# Designing a minibinder against RlpA

The target is the bacterial endolytic peptidoglycan transglycosylase RlpA.

Target sequence: MTNIRRSTFTVATIVALAAFLPLSAHAASSCGGASWYALHSKTASGERMNPSLLTAAHKSLRFGTKLKVTNAKNGKSVVVRINDRGPFIRGRVLDLSKAAAQNIGMIRSGHGKVCYEIIG

Starting binder sequence: EYEKAEKKFKKKYPHMYKSPMKVLPYEDFSEEEEKKIMKDMQPEVAKDFKEFIKDFKKYKKEQQQ

Backbone model:
């Protein structure tokens, strides 16, 4: 019984290394305003918006691009996948899913300053 | 007036209004930027984006009179 393994430990190790890299790597991130949305509609990629997934909208990054998004006010970060287009307003760089905004403490404010770094 | 225009655009082009906003969310893009933005979009979404651009430019022109 005790030798039965749910051995996903290898995956956990890889995730820990990935988390290290974004922290120390680059100041080549982009910063700007962000908000979040929870509409259940088809995204520009064709994927249905699911507020519980960690996704975001970006003006021009390829769908599937992964970003580490950091809330500039509290330093919390989340990794999102680009699956939608927008926002199309000067000074706004991302619209986050509800789950992504929740992970970085941005739900109550509804908007905030973020910086992001492309990680894949 | 402005709120009425925003409500109309929001109803016609929901893909352009992801969050609750009080301003029409359009940035001036070059034709090359518009192509890049539409790349990999679903065809029906790309068509709506083109129509939104056309309608919004017309709206802006009318407001300058």
């Amino acid at each position: 019984m005790t030798n039965i393994r749910r051995s996903t430990f290898t995956v956990a190790t890889i995730v820990a290394l990935a988390a290290f890299l974004p922290l120390s790597a680059h100041a080549a991130s982009s910063c700007g305003g962000a908000s979040w949305y929870a509409l259940h509609s088809k995204t520009a990629s064709g994927e249905r918006m699911n507020p519980s997934l960690l996704t975001a909208a970006h003006k021009s990054l390829r769908f599937g691009t992964k970003l580490k998004v950091t809330n500039a006010k509290n330093g919390k970060s989340v990794v999102v996948r680009i699956n939608d287009r927008g926002p199309f307003i000067r000074g706004r760089v991302l619209d986050l899913s509800k789950a992504a905004a929740q992970n970085i403490g941005m739900i109550r404010s509804g908007h905030g300053k973020v910086c992001y770094e492309i990680i894949g | 007036e402005y709120e009425k225009a925003e409500k109309k655009f929001k109803k016609k082009y929901p893909h352009m209004y992801k969050s609750p906003m009080k301003v029409l969310p359009y940035e001036d893009f070059s034709e090359e930027e518009e192509k890049k933005i539409m790349k990999d979009m679903q065809p029906e979404v790309a068509k709506d984006f083109k129509e939104f651009i056309k309608d919004f430019k017309k709206y802006k022109k009318e407001q300058q009179q």

All structures and outcomes here are computed rather than measured, with each effect judged by comparing how predicted interfaces score.

## Step 1

Q: What happens when the starting binder receives Ser19→Trp and Met21→Asp in helix 2, with Met41→Gln and Gln42→His in a loop?

A: The variant ranks lower. Neither it nor the starting binder can be placed reliably on the target, so no contact explains the drop. The starting design remains the parent, the best design so far and the basis for the next replacements.

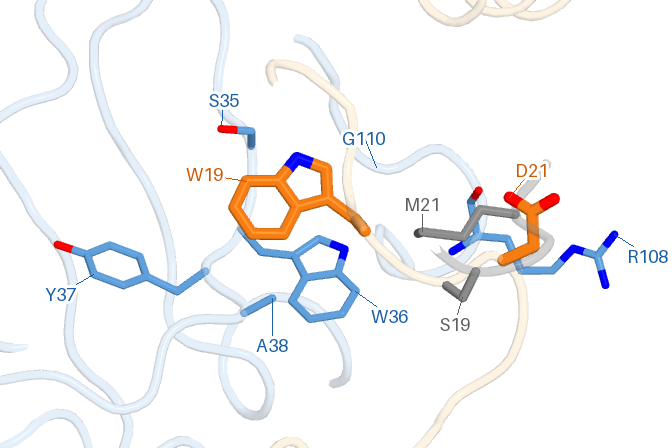
Ser19→Trp and Met21→Asp near the target's Ser35, Trp36 and Tyr37, with the old binder laid onto the new pose, old side chains in gray, new ones in orange and target residues in blue. Dashes in these pictures mark polar contacts in a single prediction; some don't hold up in repeat predictions, and the text doesn't count them.

## Step 2

Q: How does the binder fare with Phe29→Tyr in a loop and Glu44→Ala, Val45→Glu and Phe49→Ile in helix 4?

A: It scores below the parent, and the replacements are dropped. Together they move a negative charge along helix 4 and alter aromatic side chains, but the binding position stays uncertain, and none can be singled out as the cause.

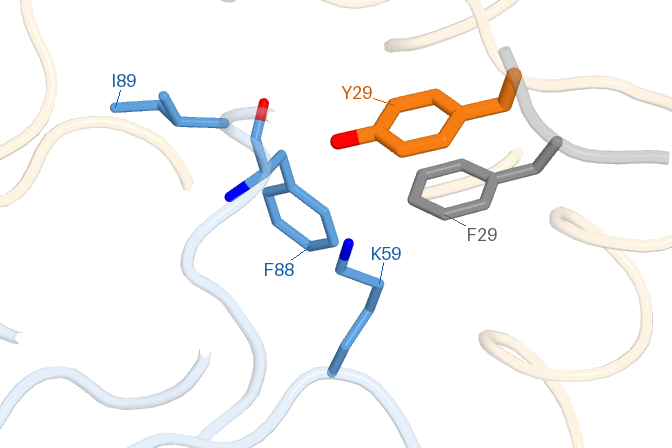
Phe29→Tyr with the target's Lys59, Phe88 and Ile89.

## Step 3

Q: What is the effect of Lys36→Leu in the binder's helix 3?

A: The ranking is essentially unchanged. A flexible, positively charged side chain becomes a hydrophobic one, yet the binder still has no dependable place on the target. The parent keeps Lys36.

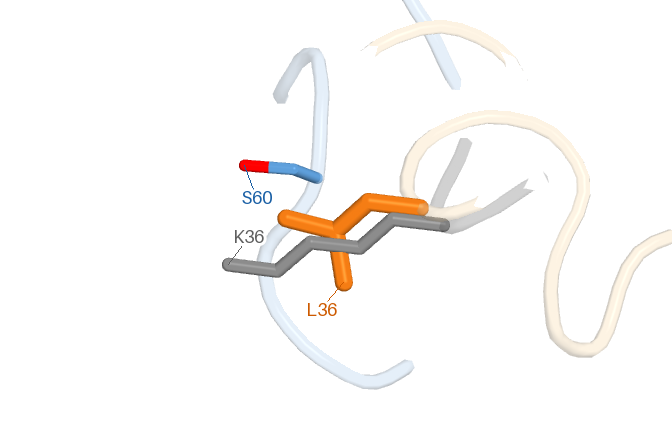
Lys36→Leu beside the target's Ser60.

## Step 4

Q: What follows from the binder replacements Met16→Glu and Met21→Leu in helix 2, with Pro25→Met and Gln42→Leu in loops?

A: This combination is inferior by the score and is set aside. It adds a charge to helix 2, frees the backbone at position 25 and removes a polar amide at position 42. With both complexes uncertain, the loss cannot be traced to a contact.

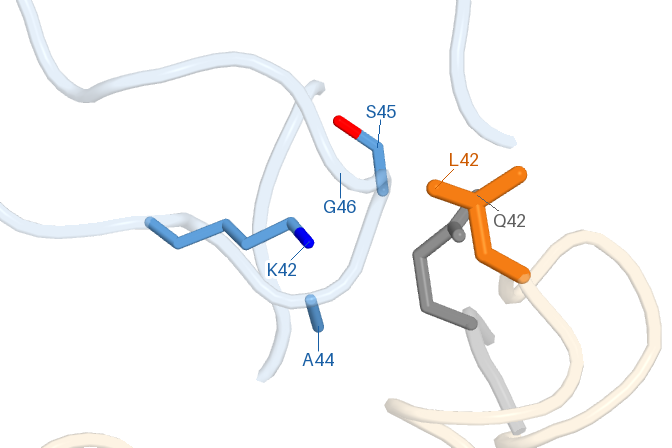
Gln42→Leu with the target's Lys42, Ala44, Ser45 and Gly46.

## Step 5

Q: Does His15→Arg, in the binder's helix 2, alter predicted binding?

A: Predicted binding stays about level. Arginine offers longer reach and a more dependable positive charge than histidine, but by itself it does not settle the binder into a credible pose. The parent is unchanged.

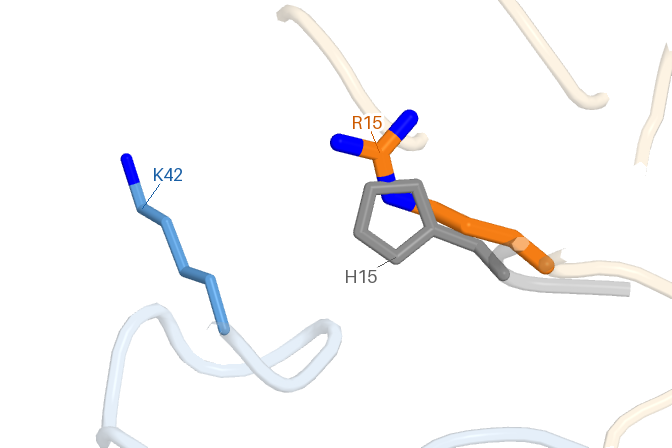
His15→Arg near the target's Lys42.

## Step 6

Q: What comes of pairing Tyr2→Phe in the binder's helix 1 with Asp55→Glu in helix 4?

A: The variant scores on a par with the parent and is not kept. Both replacements are conservative, one removing a hydroxyl and the other lengthening an acidic side chain. The binder's placement remains unresolved.

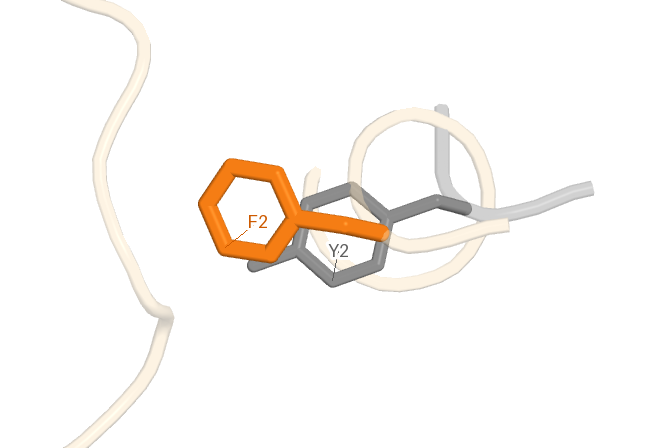
Tyr2→Phe, with the old binder laid onto the new pose and no target residue close enough to be drawn.

## Step 7

Q: How does Glu27→Met, in the loop after the binder's helix 2, compare with the parent?

A: The two rank about equally. Exchanging a negative charge for a flexible nonpolar side chain yields no interface that can be trusted, and Glu27 stays.

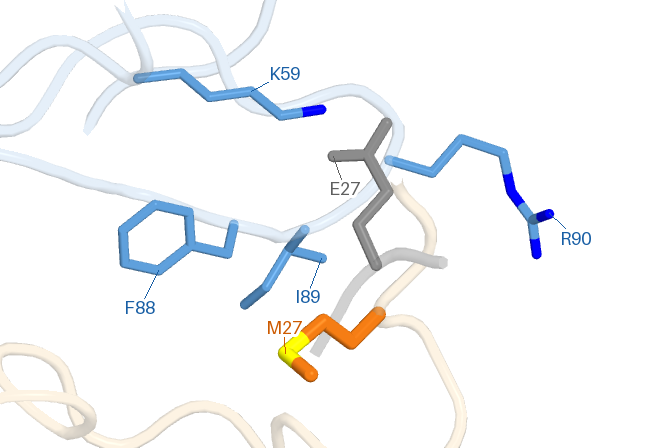
Glu27→Met with the target's Lys59, Phe88, Ile89 and Arg90.

## Step 8

Q: What happens when the binder's His15→Arg in helix 2 is combined with Gln42→Asn in a loop?

A: Predicted binding is stronger, and a credible pose emerges. The binder's Arg15 hydrogen-bonds to the backbone of the target's Lys42. The binder's Asn42 forms a backbone-to-backbone hydrogen bond with the target's Ala44 and rests against the target's Gly46.

Since Arg15 alone made no difference in step 5, Asn42 appears to matter, although it may need Arg15 as a partner. Its shorter side chain may let the two backbones approach closely. Both replacements enter the new parent.

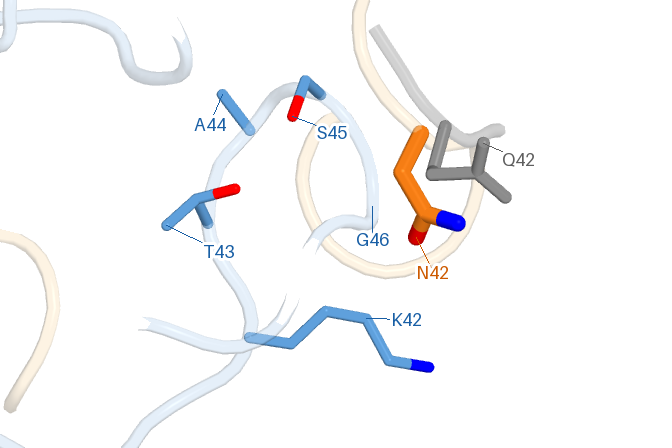
Gln42→Asn alongside the target's loop from Lys42 to Gly46.

## Step 9

Q: What do Arg15→Ala and Lys18→Asn, both in the binder's helix 2, do to the ranking?

A: It hardly moves, although the pose shifts. Position 15 exchanges its hydrogen bond to the target's Lys42 backbone for contact with the target's Tyr37. The binder's Lys18 lay against that tyrosine and bonded to the target's Arg85 backbone, whereas Asn18 bonds through its own backbone to the target's Arg92.

Elsewhere, the binder's Pro14 gains contact with the target's Leu39 and Ser41, while the binder's Glu27 loses hydrogen bonds to the target's Phe88 and Arg90. Gains and losses seem to cancel, and the parent stands.

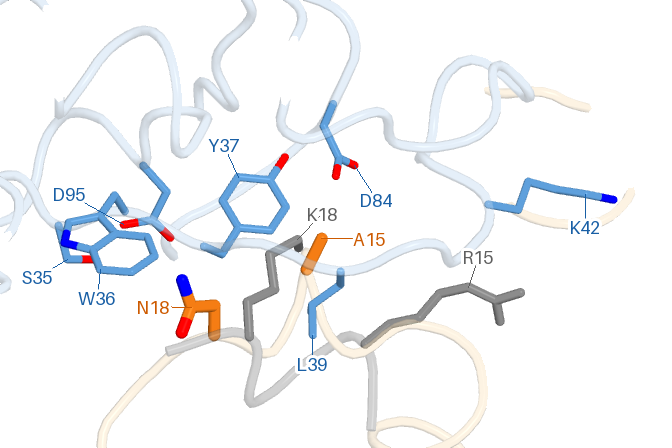
Lys18→Asn and Arg15→Ala with target residues including Tyr37, Leu39, Lys42 and Asp84.

## Step 10

Q: What is the result of Lys18→Gln alone in the binder's helix 2?

A: Predicted affinity holds roughly steady. The neutral glutamine touches the target's Leu39, giving up the lysine's contacts with the target's Tyr37 and Arg85. The binder's Val23 picks up the target's Phe88 as the binder's Glu27 lets go of the target's Arg90. A positive charge at position 18 therefore looks dispensable in this parent, but the replacement is not adopted.

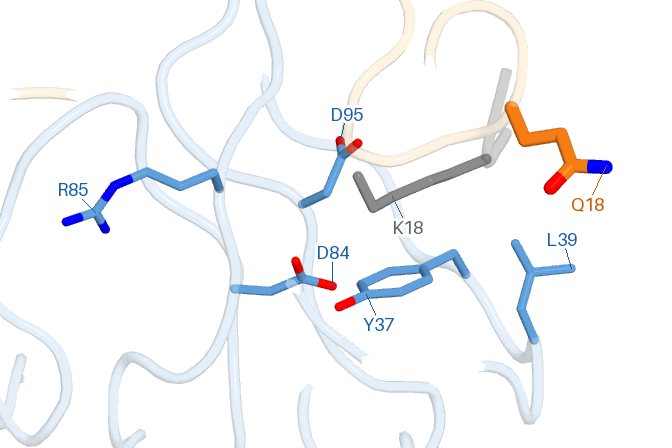
Lys18→Gln with the target's Tyr37, Leu39, Asp84, Arg85 and Asp95.

## Step 11

Q: How does the binder respond to Ser19→Gly in helix 2?

A: It scores level with the parent. Serine only grazes the target's Ser35, Trp36 and Arg92, and glycine makes similarly faint contact with the target's Ser35, Trp36 and Tyr37, so there is probably little to lose. The binder's Pro25 gains a backbone hydrogen bond with the target's Ile89, while the binder's Val45 leaves the target's Lys42. The parent is retained.

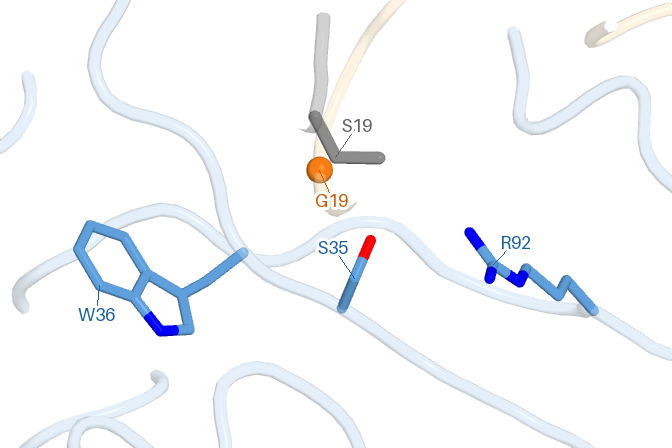
Ser19→Gly near the target's Ser35, Trp36 and Arg92.

## Step 12

Q: What happens with Leu24→Ile and Asp40→Glu in the binder's loops, plus Glu44→His and Val45→Ile in helix 4?

A: Predicted binding is weaker, and the pose becomes unreliable. In the parent, Leu24 only brushes the target's Ile89, but Asp40 lies against the target's Phe63, Glu44 forms a salt bridge with the target's Lys42, and Val45 contacts the target's Lys42 and Ala44.

Histidine lacks the negative charge that the salt bridge needs, and the longer side chains at positions 40 and 45 may fit less well. These are plausible causes, but none is tested separately. All the replacements are discarded.

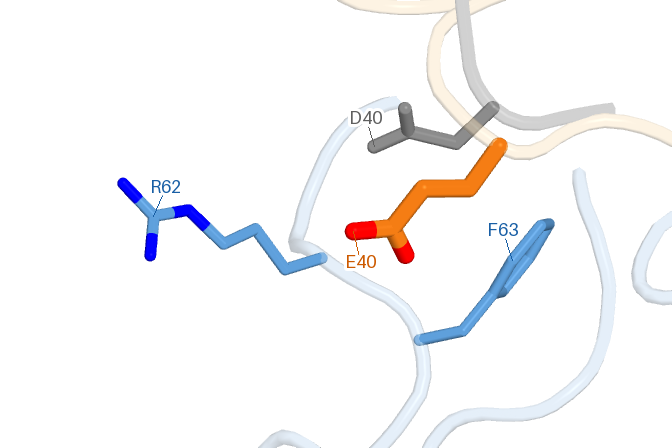
Asp40→Glu with the target's Arg62 and Phe63.

## Step 13

Q: What does Ser19→Gln do in the binder's helix 2?

A: Predicted affinity increases greatly. Where serine hardly reaches the target, glutamine hydrogen-bonds to the target's Ser35, Asp95 and Trp36 backbone, and lies against the target's Tyr37. Its longer side chain, ending in an amide that both donates and accepts hydrogen bonds, plausibly bridges a gap that serine and glycine cannot.

The pose also shifts. The binder's Pro20 settles against the target's Tyr37, Ala57 and Asp84, while earlier contacts from the binder's Arg15, Met16 and Lys18 are lost. Gln19 is carried forward in the new parent.

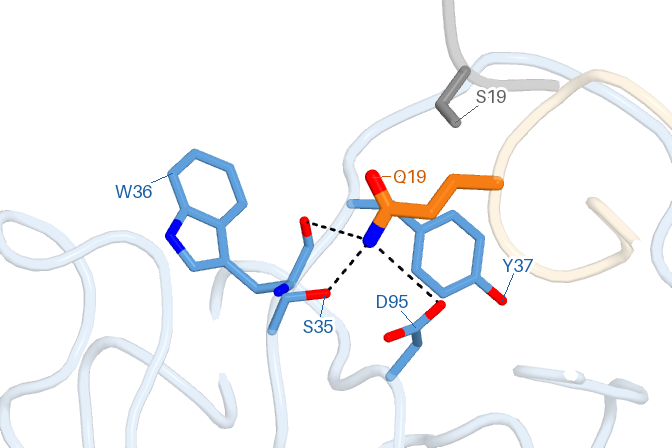
Ser19→Gln with the target's Ser35, Trp36, Tyr37 and Asp95, the old binder laid onto the new pose.

## Step 14

Q: What is the effect of Lys36→Leu, in the binder's helix 3, on this parent?

A: The variant ranks far lower. Both side chains touch the target's Ser60, so the local contact does not explain the fall. The pose moves, however: the binder's Pro20 leaves the target's Tyr37, Ala57 and Asp84, and the older contacts of the binder's Arg15, Met16 and Lys18 return.

The replacement seems to undo the arrangement reached in step 13. It may have been neutral in step 3 because there was no settled pose to disturb. The parent keeps Lys36.

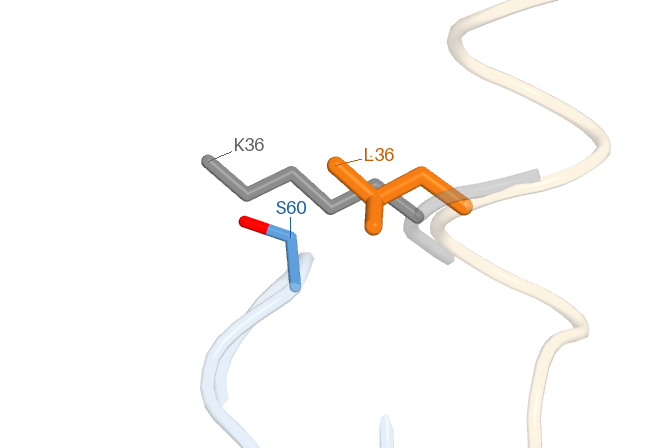
Lys36→Leu next to the target's Ser60.

## Step 15

Q: How does the binder fare with Glu1→Asp at its N-terminus, Pro20→Leu in helix 2, Lys36→Leu in helix 3 and Ile53→Met in helix 4?

A: It is far superior by the score. The binder's Pro20 sat among the target's Tyr37, Ala57, Asp84, Arg85, Gly86 and Asp95, whereas Leu20, in a shifted pose, meets the target's Phe88, a natural partner for a hydrophobic side chain. The binder's Leu36 only skims the target's Lys59, Ser60 and Arg85. Positions 1 and 53 make no lasting contact before or after.

The binder's Gln19 gives up its bonds to the target's Ser35 and Asp95 and moves to the target's Pro87 and Phe88. The binder's Arg15 now lies against the target's Tyr37 and forms salt bridges with the target's Asp84 and Asp95.

Leu20 is a plausible driver, since Leu36 alone was harmful, but no variant isolates it. The whole set passes into the new parent.

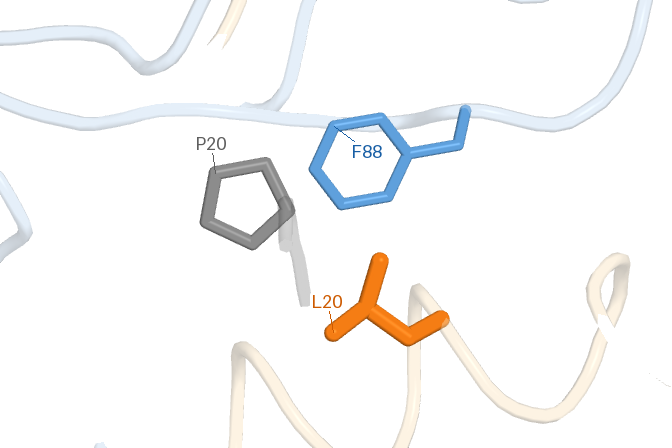
Pro20→Leu with the target's Phe88, the old binder laid onto the new pose.

## Step 16

Q: What follows from Gln19→Ser and Leu20→Pro, which restore the starting residues at these positions in the binder's helix 2?

A: Predicted affinity decreases sharply. The binder's Gln19 and Leu20 both lay against the target's Phe88. After the pose shifts, Ser19 hydrogen-bonds to the target's Arg92, and Pro20 just brushes the target's Trp36. The binder's Arg15 loses the target's Tyr37 and Asp84, and new contacts, including a salt bridge from the binder's Glu27 to the target's Lys59, do not compensate.

The glutamine and leucine pair appears to hold helix 2 where Arg15 can reach its acidic partners, though their separate shares are unknown. The parent stays.

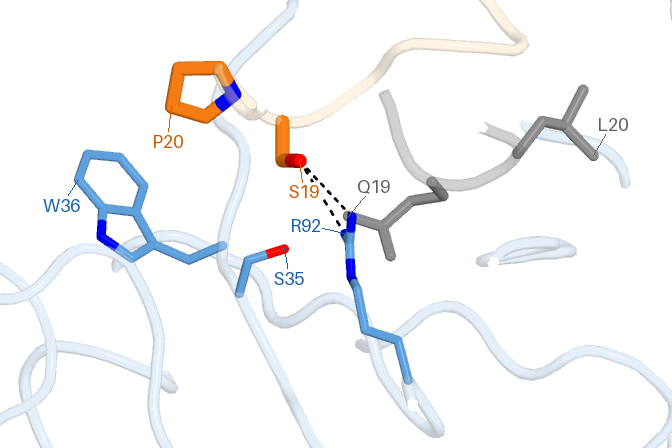
Gln19→Ser and Leu20→Pro with the target's Ser35, Trp36 and Arg92.

## What this target wants from a binder

The best design overall comes from step 15. It ranks far higher than the start and has a confidently predicted interface, carrying Glu1→Asp, His15→Arg, Ser19→Gln, Pro20→Leu, Lys36→Leu, Gln42→Asn and Ile53→Met.

Final binder sequence: DYEKAEKKFKKKYPRMYKQLMKVLPYEDFSEEEEKLIMKDMNPEVAKDFKEFMKDFKKYKKEQQQ

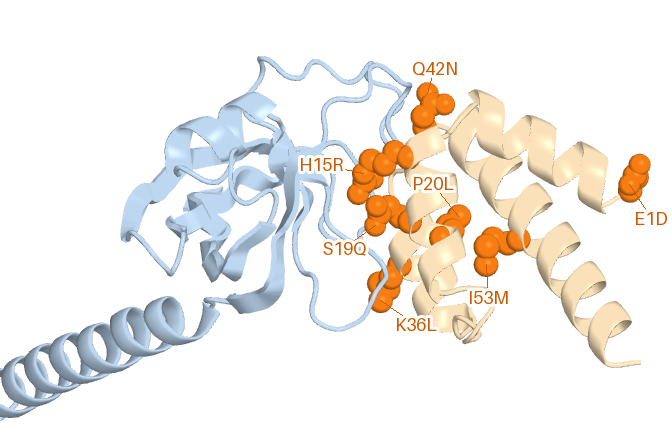
The whole final complex, with the target in pale blue, the binder in pale orange and side chains that differ from the start as orange spheres.

The predictions favor largely nonpolar cover for the target's Phe88, supplied by the binder's Leu20, Val23, Phe29 and Ile37 together with Gln19. They also favor complementary charges: a long, positive side chain at binder position 15 for the target's Asp84 and Asp95, and acidic ones at positions 33 and 44 for the target's Lys59 and Lys42, respectively.

Along the target's loop from Ala44 to Gly46, the modelled fit favors a short amide at binder position 42, whose backbone pairs with that of Ala44, supported by the binder's nonpolar Met16, Met41 and Val45. The binder's backbone at positions 37 and 39 also hydrogen-bonds to the target's Arg85. Several of these positions are never varied alone, so their roles are inferred from the modelled contacts.

The predictions argue against returning to serine and proline at binder positions 19 and 20, against adding Leu36 alone to a binder with Gln19 and Pro20 and, less certainly, against disturbing Asp40, Glu44 and Val45 together. Because the pose shifts so readily, each replacement is best judged in the parent that will carry it.